Reworking an antibody against a bacterial cupin domain

The surface this antibody covers is a patch of strands and loops, where charged side chains mingle with hydrophobic ones. It belongs to a quercetin 2,3-dioxygenase C-terminal cupin domain-containing protein from Entomomonas.

The target: MNHKQISIRGCILCIGNGVEDDTFTNPNKNVGEINHYIFPILGSGSVSNGQKSLLLEEGKLTDLTAFVGNEINYQVAKESEWVAFNSLLERTMNVQIITETPTNLYKNDLEETIFVALKGEVTINEKSLLPFKSGRLFKSNKATIILNENSILAAITFKE

The starting antibody Fv: VH: EVQLVESGGDLVKPGGSLKLSCAASRFTFSRSYTSWVRQTPDKRLEWVATISSKDGSTYYPDSVKGRFTISRDNAKNTLYLQMSSLRSEDTAMYYCARTNSFAELYWGQGTSVTVSS VL: DVVMTQTPLSLPVSLGDQASISCRSSQSVLSSGDMVVTHWYLQKPGQSPKVLMYKDEVDTSGVSDRFSGSGSGTDFTLKISRVEAEDLGVYFCSQESIIWITFGAGTKLELK

Here is the predicted structure of the unmutated complex.
């Protein structure tokens, strides 16, 4: 199975399509405690490290932080799509999944936000993000977020 | 707002030794990989050393390996670079940096080291 | 060792010009399980280098976005759509792991 890795600010995205069993080693083994999440964009499956298993549901973010530093075996349906978020920072990474255009402006007074489109096209303050393109919003700045049909956006922040 | 303040730069003769310090604040120093980066007079940037926050492992490019030692004191939130057998090509502005980057390869103001007869 | 080749080394411009800076890495990313990120830095005269942007990241804060980045694999480009006086200085590309960092030689953006 082929994994594609894409770097964004503070995070490595591991992007894949479901095939047979595969081994994925967390690439940040040398960083302290690292947040690790997985989001099935399409399809479902499971993840295991030989001792612990978690079920993956389409459209649901799953916390894999307890799997850090271990080989991770993914079992996902054929032709499924998924993304794993691997923090590059020794800070708590929070991921918010947005699937509908918000009615209010987005703002975060505590941290800057890294946006990444996971599916479809997302417009943030009139700037277009295509899948796996990222955008930066500085702390306390406001953003108008517009999702096209069947679009998915991740909003990523890091706490000290 | 990460803060890194380098000190200890000086004029030294070839073959000499010098110890640089970097006072770190406003982040969890004990959990951060930290590095030294230098800028030579021709404006080239070179990585010099990294120390792991996880197990204290140290890493160097061949140009300084065996002559430079990076270390840290978590109780004092301080990063060090011990330089020995200094050469004229070690003349540079030395920056400390937090290297587990989210655009947070955050550079201090630097400390100047001149190696000259 | 990863080598970053940056071109051009000097880029004379007039204010208002477009500018383009290229960077090529000698190796594709993530060859040994290390994660690698790519940054662009700007160093203005008398200052330390400052992070300008992560490779192709978009500034969504609603301020000027005259800078844009692109690239994949080993080839990366920074574009400036309309050069202003505050953009003058030395631009560096980098590839950075948690352990090592490698820099391009720099591109001096200067007035003709």
């Amino acid at each position: 199975m082929n994994h594609k890795q894409i770097s964004i600010r503070g995070c490595i995205l591991c992007i894949g399509n479901g095939v047979e069993d595969d081994t994925f080693t967390n690439p940040n083994k040398n960083v302290g405690e690292i947040n690790h999440y997985i989001f099935p964009i399409l399809g479902s499956g499971s993840v295991s490290n030989g001792q612990k298993s978690l079920l993956l549901e389409e459209g649901k973010l799953t916390d894999l932080t307890a799997f850090v530093g271990n080989e991770i075996n993914y079992q996902v349906a054929k032709e499924s799509e998924w993304v794993a978020f691997n923090s590059l920072l020794e800070r708590t990474m929070n991921v918010q999944i947005i699937t509908e255009t918000p009615t209010n402006l987005y703002k975060n007074d505590l941290e800057e936000t890294i946006f990444v489109a996971l599916k479809g096209e997302v417009t943030i303050n009139e700037k277009s993000l295509l899948p796996f393109k990222s955008g930066r919003l500085f702390k306390s700045n406001k953003a108008t977020i517009i999702l096209n049909e069947n679009s998915i956006l991740a909003a990523i922040t890091f706490k000290e | 707002e990460v803060q890194l303040v380098e000190s200890g730069g000086d004029l030294v003769k070839p073959g000499g030794s010098l110890k640089l310090s970097c006072a770190a604040s406003r982040f969890t120093f004990s959990r951060s990989y930290t590095s030294w980066v230098r800028q030579t007079p021709d404006k080239r940037l070179e990585w010099v050393a990294t120390i792991s926050s996880k197990d204290g492992s140290t890493y160097y490019p061949d140009s300084v390996k065996g002559r430079f030692t990076i270390s840290r004191d978590n109780a004092k939130n301080t990063l060090y670079l011990q330089m020995s057998s200094l050469r004229s090509e070690d003349t540079a502005m030395y920056y400390c940096a937090r290297t587990n980057s989210f655009a947070e390869l955050y550079w201090g103001q630097g400390t100047s080291v001149t190696v000259s007869s | 060792d990863v080598v970053m080749t940056q071109t051009p080394l000097s880029l004379p411009v007039s204010l208002g010009d477009q500018a383009s800076i290229s960077c090529r890495s000698s190796q594709s990313v993530l060859s040994s399980g290390d994660m690698v990120v790519t940054h662009w830095y700007l160093q203005k005269p008398g200052q330390s280098p400052k992070v300008l942007m992560y490779k192709d990241e978009v500034d969504t804060s609603g301020v000027s976005d005259r800078f844009s980045g692109s690239g994949s694999g080993t080839d990366f480009t920074l574009k400036i759509s309309r050069v202003e006086a505050e953009d003058l200085g030395v631009y560096f590309c980098s590839q950075e792991s948690i352990i090592w960092i490698t820099f391009g030689a720099g591109t001096k953006l200067e007035l003709k």

Antibody residues are marked HC (heavy chain) or LC (light chain), and unmarked residues are the target's. Numbering is sequential along each chain. Each step makes one or more swaps in the incumbent, the best design so far, and they carry forward only if the variant replaces it. All structures and changes in binding here are predictions rather than measurements.

Q: What does LC E57→Y do in CDR-L2?

A: The predicted effect is strongly negative. The glutamate lies against R9, G135 and R136 and forms a salt bridge with R9. Tyrosine has no charge to offer, and the variant cannot be placed reliably on the target.

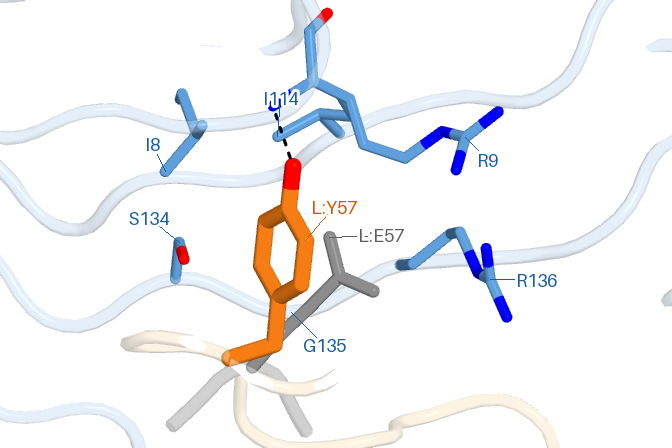
LC E57→Y near R9, G135 and R136, with the old side chain gray, the new one orange and target residues blue. Throughout, dashed lines are the polar contacts of just the one model drawn; the discussion ignores those that don't recur across predictions.

Q: What about a smaller residue, LC E57→S?

A: It also scores far below the incumbent, with no dependable pose. Since large and small neutral residues both fail, the missing charge is a likelier cause than size.

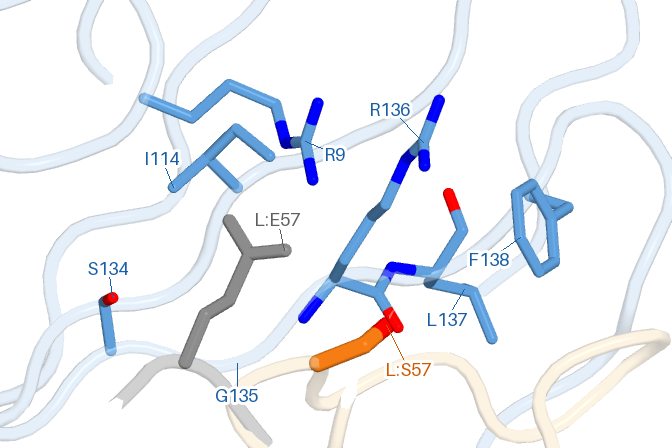
LC E57→S laid onto the earlier pose, near R9, S134 and R136.

Q: How do HC A103→L, LC Y54→D and LC D56→G fare together?

A: The modelled interface deteriorates sharply. LC 54 gives up backbone hydrogen bonds from S7 and I8 for a bond with R136, and LC 56 loses its salt bridge to K133. The pose shifts, taking HC 103 from R9 to L88 and L89. No single swap can be blamed.

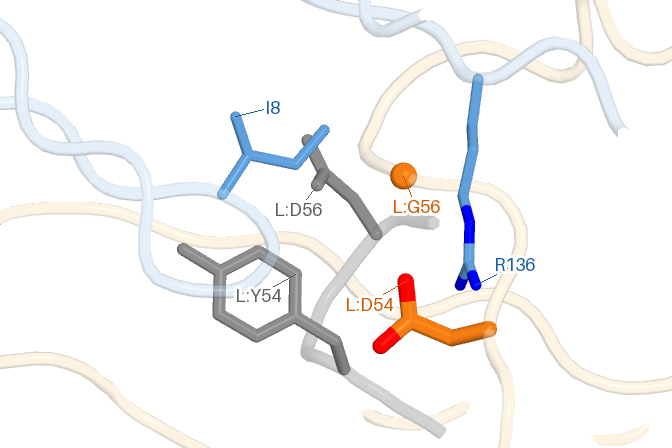
LC Y54→D and LC D56→G near I8 and R136, with the old binder laid onto the new pose.

Q: What follows from LC S61→F?

A: It is predicted to be highly deleterious. This CDR-L2 serine hydrogen-bonds to N141 and the backbone of F138. A phenyl ring can do neither and may be too bulky, though the variant's placement is too uncertain to tell.

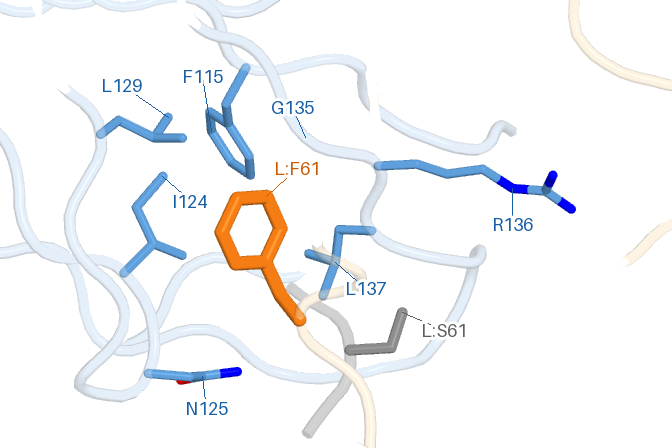
LC S61→F with F115, I124, N125 and L137.

Q: How does LC L30→I, in CDR-L1, compare?

A: It is predicted to be neutral, so the incumbent stays. Leucine rests against Q5, which isoleucine only grazes. Elsewhere, HC E104 loses both its salt bridge to R91 and its unfavorable closeness to E160, changes that may offset each other.

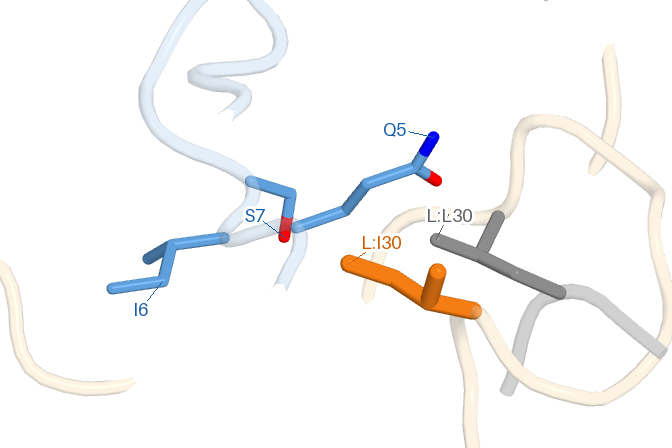
LC L30→I beside Q5, I6 and S7.

Q: What comes of HC K54→Q, HC N100→R and LC E57→W?

A: The variant scores far below the incumbent and finds no convincing pose. The original HC residues merely brush the target, near N30 and L89 respectively. Losing the LC E57 salt bridge again is a plausible cause, although this step does not isolate it.

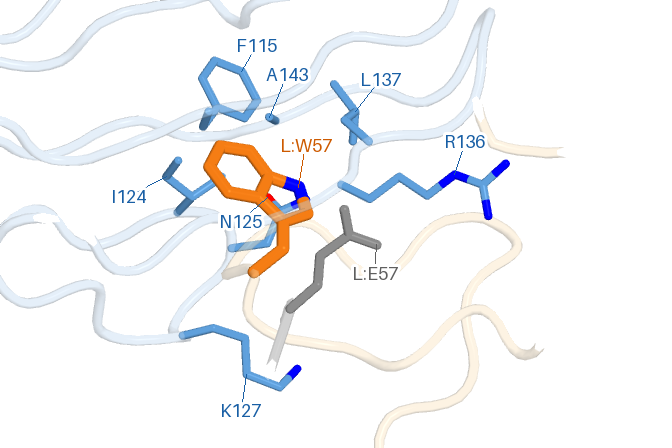
LC E57→W laid onto the earlier pose, with F115, I124 and R136.

Q: And LC L30→I with LC M35→E and LC V58→H?

A: The predicted effect is very negative, and the binding mode becomes uncertain. LC M35 sits among I12, P27 and L88, an awkward setting for a charge, while LC V58 fits against K127, L129 and K133. Since LC L30→I is neutral alone, suspicion falls on the other two swaps.

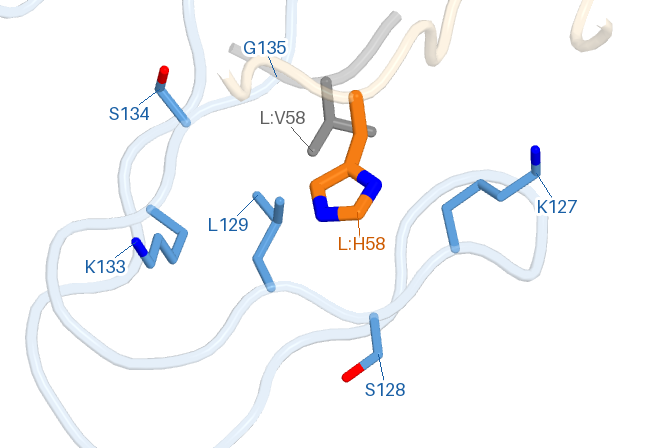
LC V58→H beside K127, L129 and K133.

Q: What happens with HC E104→V in CDR-H3?

A: It is predicted to be severely deleterious, leaving no trustworthy pose. Valine removes the repulsion with E160 but also the salt bridge to R91. That bridge disappears harmlessly with LC L30→I, so these contacts do not fully explain the drop.

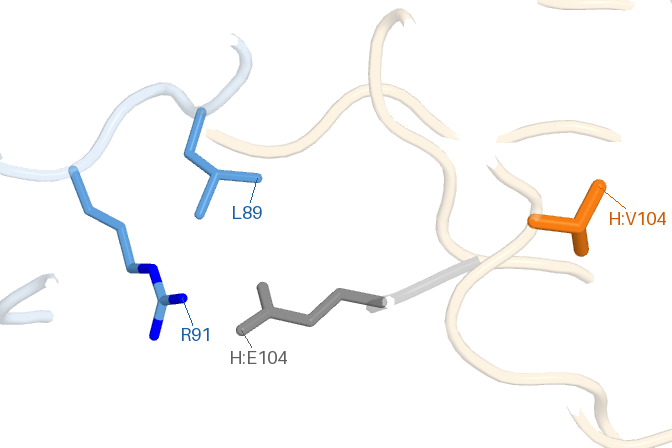
HC E104→V laid onto the earlier pose, near L89 and R91.

Q: Where do LC L30→V, LC Y54→G and LC I99→V lead?

A: The modelled interface deteriorates. LC 30 still meets Q5, and LC 99 loses only a faint touch on N30. Glycine at LC 54 forfeits the tyrosine's packing and hydrogen bonds with S7 and I8. That seems the likeliest cost, though HC contacts also rearrange.

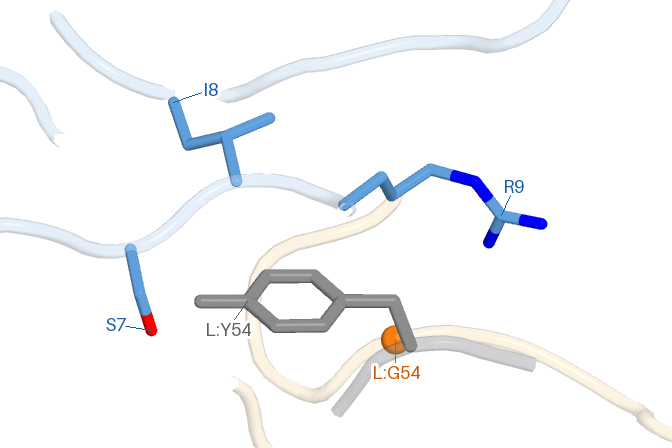
LC Y54→G beside S7, I8 and R9.

Q: What is the effect of HC S101→P?

A: The predicted effect is positive, and this variant becomes the incumbent. The residue itself just trades a glancing contact with L89 for one with L88. Nearby, however, HC E104 leaves R91 and E160 to pair with R136. Proline restricts the backbone and may favor a better CDR-H3 shape.

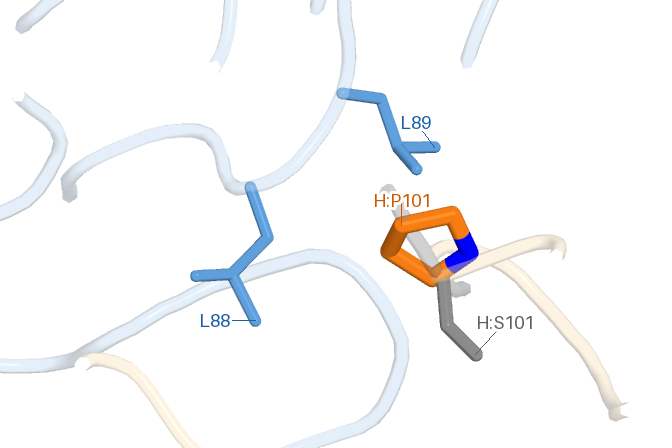
HC S101→P near L88 and L89.

Q: How do LC Y54→H, LC K55→T and LC S61→T perform?

A: Together they score far below the incumbent, with no reliable placement. LC Y54 and LC K55 both hydrogen-bond to S7, and LC S61 to F138 and N141. The replacements are still polar, so reach and shape may matter, but their separate effects are unknown.

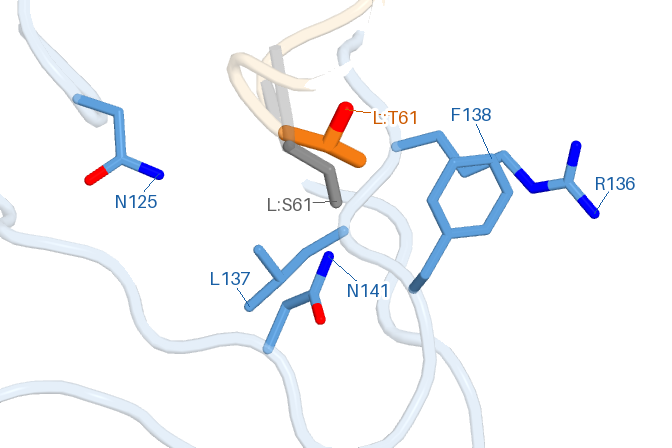
LC S61→T near N125, F138 and N141.

Q: What do LC M35→F, LC V37→D and LC T60→F bring?

A: The modelled interface improves, and all three swaps carry forward. LC F60 keeps its main-chain hydrogen bonds with N125 and R136, and its new neighbors include F115, L129 and L137, hydrophobic company that should suit a ring. LC D37 adds a hydrogen bond to S7, while LC F35 holds I12 and exchanges P27 for S7. Any of these could contribute.

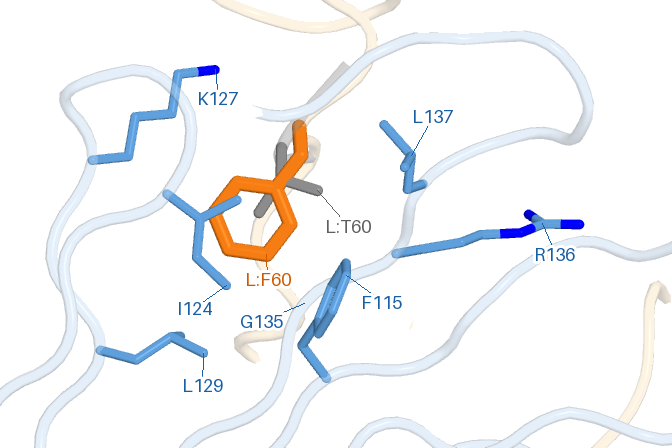
LC T60→F among F115, I124, L129 and L137.

Q: What about HC R31→S, LC G33→F and LC D59→N?

A: The combination is predicted to be deleterious. HC 31 loses its hydrogen bond to the E90 backbone, and LC F33 only skims the residues around P27. LC N59 gains a bond to R136, but its neighbors lose packing against L137 and F138. The losses apparently outweigh the gains.

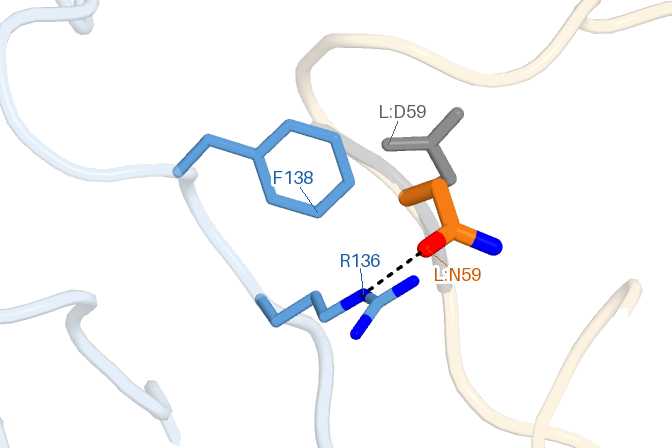
LC D59→N with R136 and F138.

Q: How does the design respond to HC F102→L, LC F35→P and LC D56→G?

A: It scores far below the incumbent. HC 102 keeps G10 and trades L88 for R9, L89 and F158, while LC 35 keeps I12 and trades S7 for L88. LC 56 loses its salt bridge to K133, as in the earlier step with this glycine, which suggests that the pairing matters.

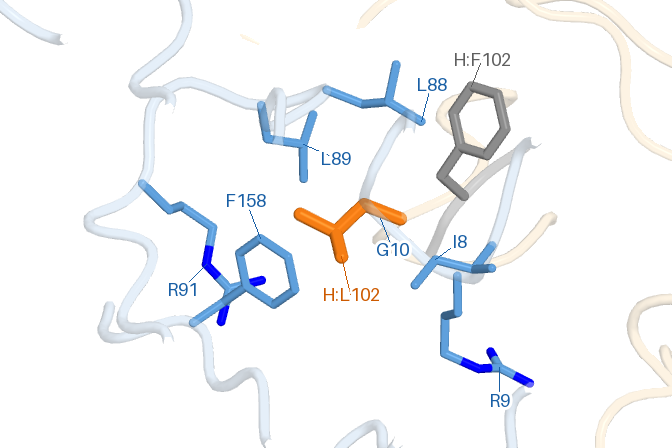
HC F102→L near R9, G10, L89 and F158.

Q: What results from HC T28→Y, LC D37→Y and LC V58→A?

A: The predicted effect is negative. LC A58 preserves the backbone bonds to S134 and R136 but no longer packs against K127 and L129. LC Y37 replaces a hydrogen bond to S7 with packing against S7 and L88, and HC 28 loses its slight touch on E160. Either LC swap could plausibly account for the decline.

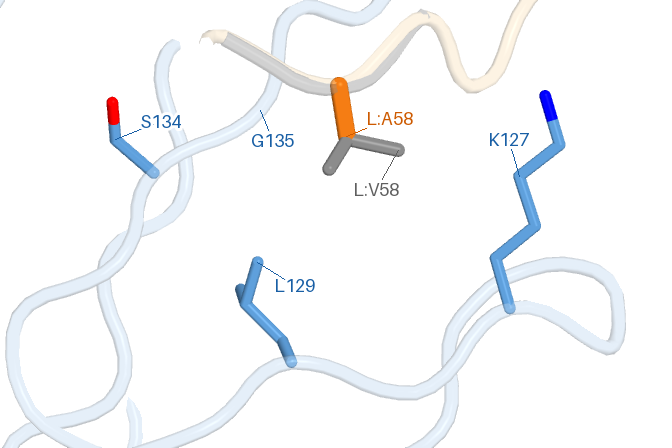
LC V58→A beside K127, L129 and S134.

Q: How do HC Y33→R, HC N100→T and HC F102→L fare?

A: They are predicted to be beneficial, and the variant takes over as incumbent. HC 33 exchanges a hydrogen bond to the N30 backbone for a salt bridge with E90 and packing against L89. HC 102 moves from G10 and L88 to E112 and I114, its backbone bonding to R9. HC 100 makes no lasting contact before or after, while other HC residues gain hydrogen bonds to E90 and E160. The credit cannot be divided, especially as HC F102→L also appears in a losing combination.

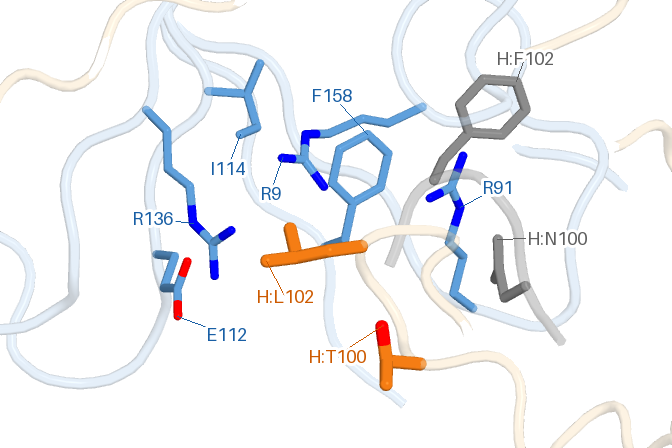
HC F102→L and HC N100→T near R9, E112 and I114, with the old binder laid onto the new pose.

This is the best design overall, scoring far above the start with a confidently modelled interface. It carries HC Y33→R, HC N100→T, HC S101→P, HC F102→L, LC M35→F, LC V37→D and LC T60→F.

Its sequence: VH: EVQLVESGGDLVKPGGSLKLSCAASRFTFSRSRTSWVRQTPDKRLEWVATISSKDGSTYYPDSVKGRFTISRDNAKNTLYLQMSSLRSEDTAMYYCARTTPLAELYWGQGTSVTVSS VL: DVVMTQTPLSLPVSLGDQASISCRSSQSVLSSGDFVDTHWYLQKPGQSPKVLMYKDEVDFSGVSDRFSGSGSGTDFTLKISRVEAEDLGVYFCSQESIIWITFGAGTKLELK

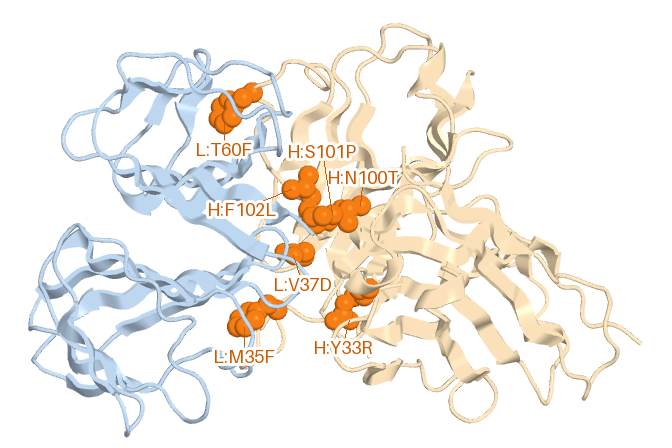
The whole final complex, with the target pale blue, the binder pale orange and side chains that differ from the start as orange spheres.

Against this target, the predictions favor a CDR-L2 that pairs with the backbone of S134 and R136 and offers acids to the basic residues nearby. The best-supported choices there are glutamate at LC 57, facing R9, and a small, polar serine at LC 61. Combined swaps give less direct support to aspartate at LC 56 for K133, valine at LC 58, and phenylalanine at LC 60 for the hydrophobic patch around F115. Along the stretch from Q5 to I12, they point to aromatic residues at LC 35 and LC 54 and a hydrogen-bonding aspartate at LC 37.

On the HC side, the predictions favor proline at HC 101, an acid at HC 104 within reach of R9 and R136, and, as part of a set, arginine at HC 33 for E90 and leucine at HC 102 for I114. They argue against neutralizing LC E57 or HC E104, putting a bulky ring at LC 61 and, more tentatively, trimming the side chains at LC 54, LC 56 or LC 58.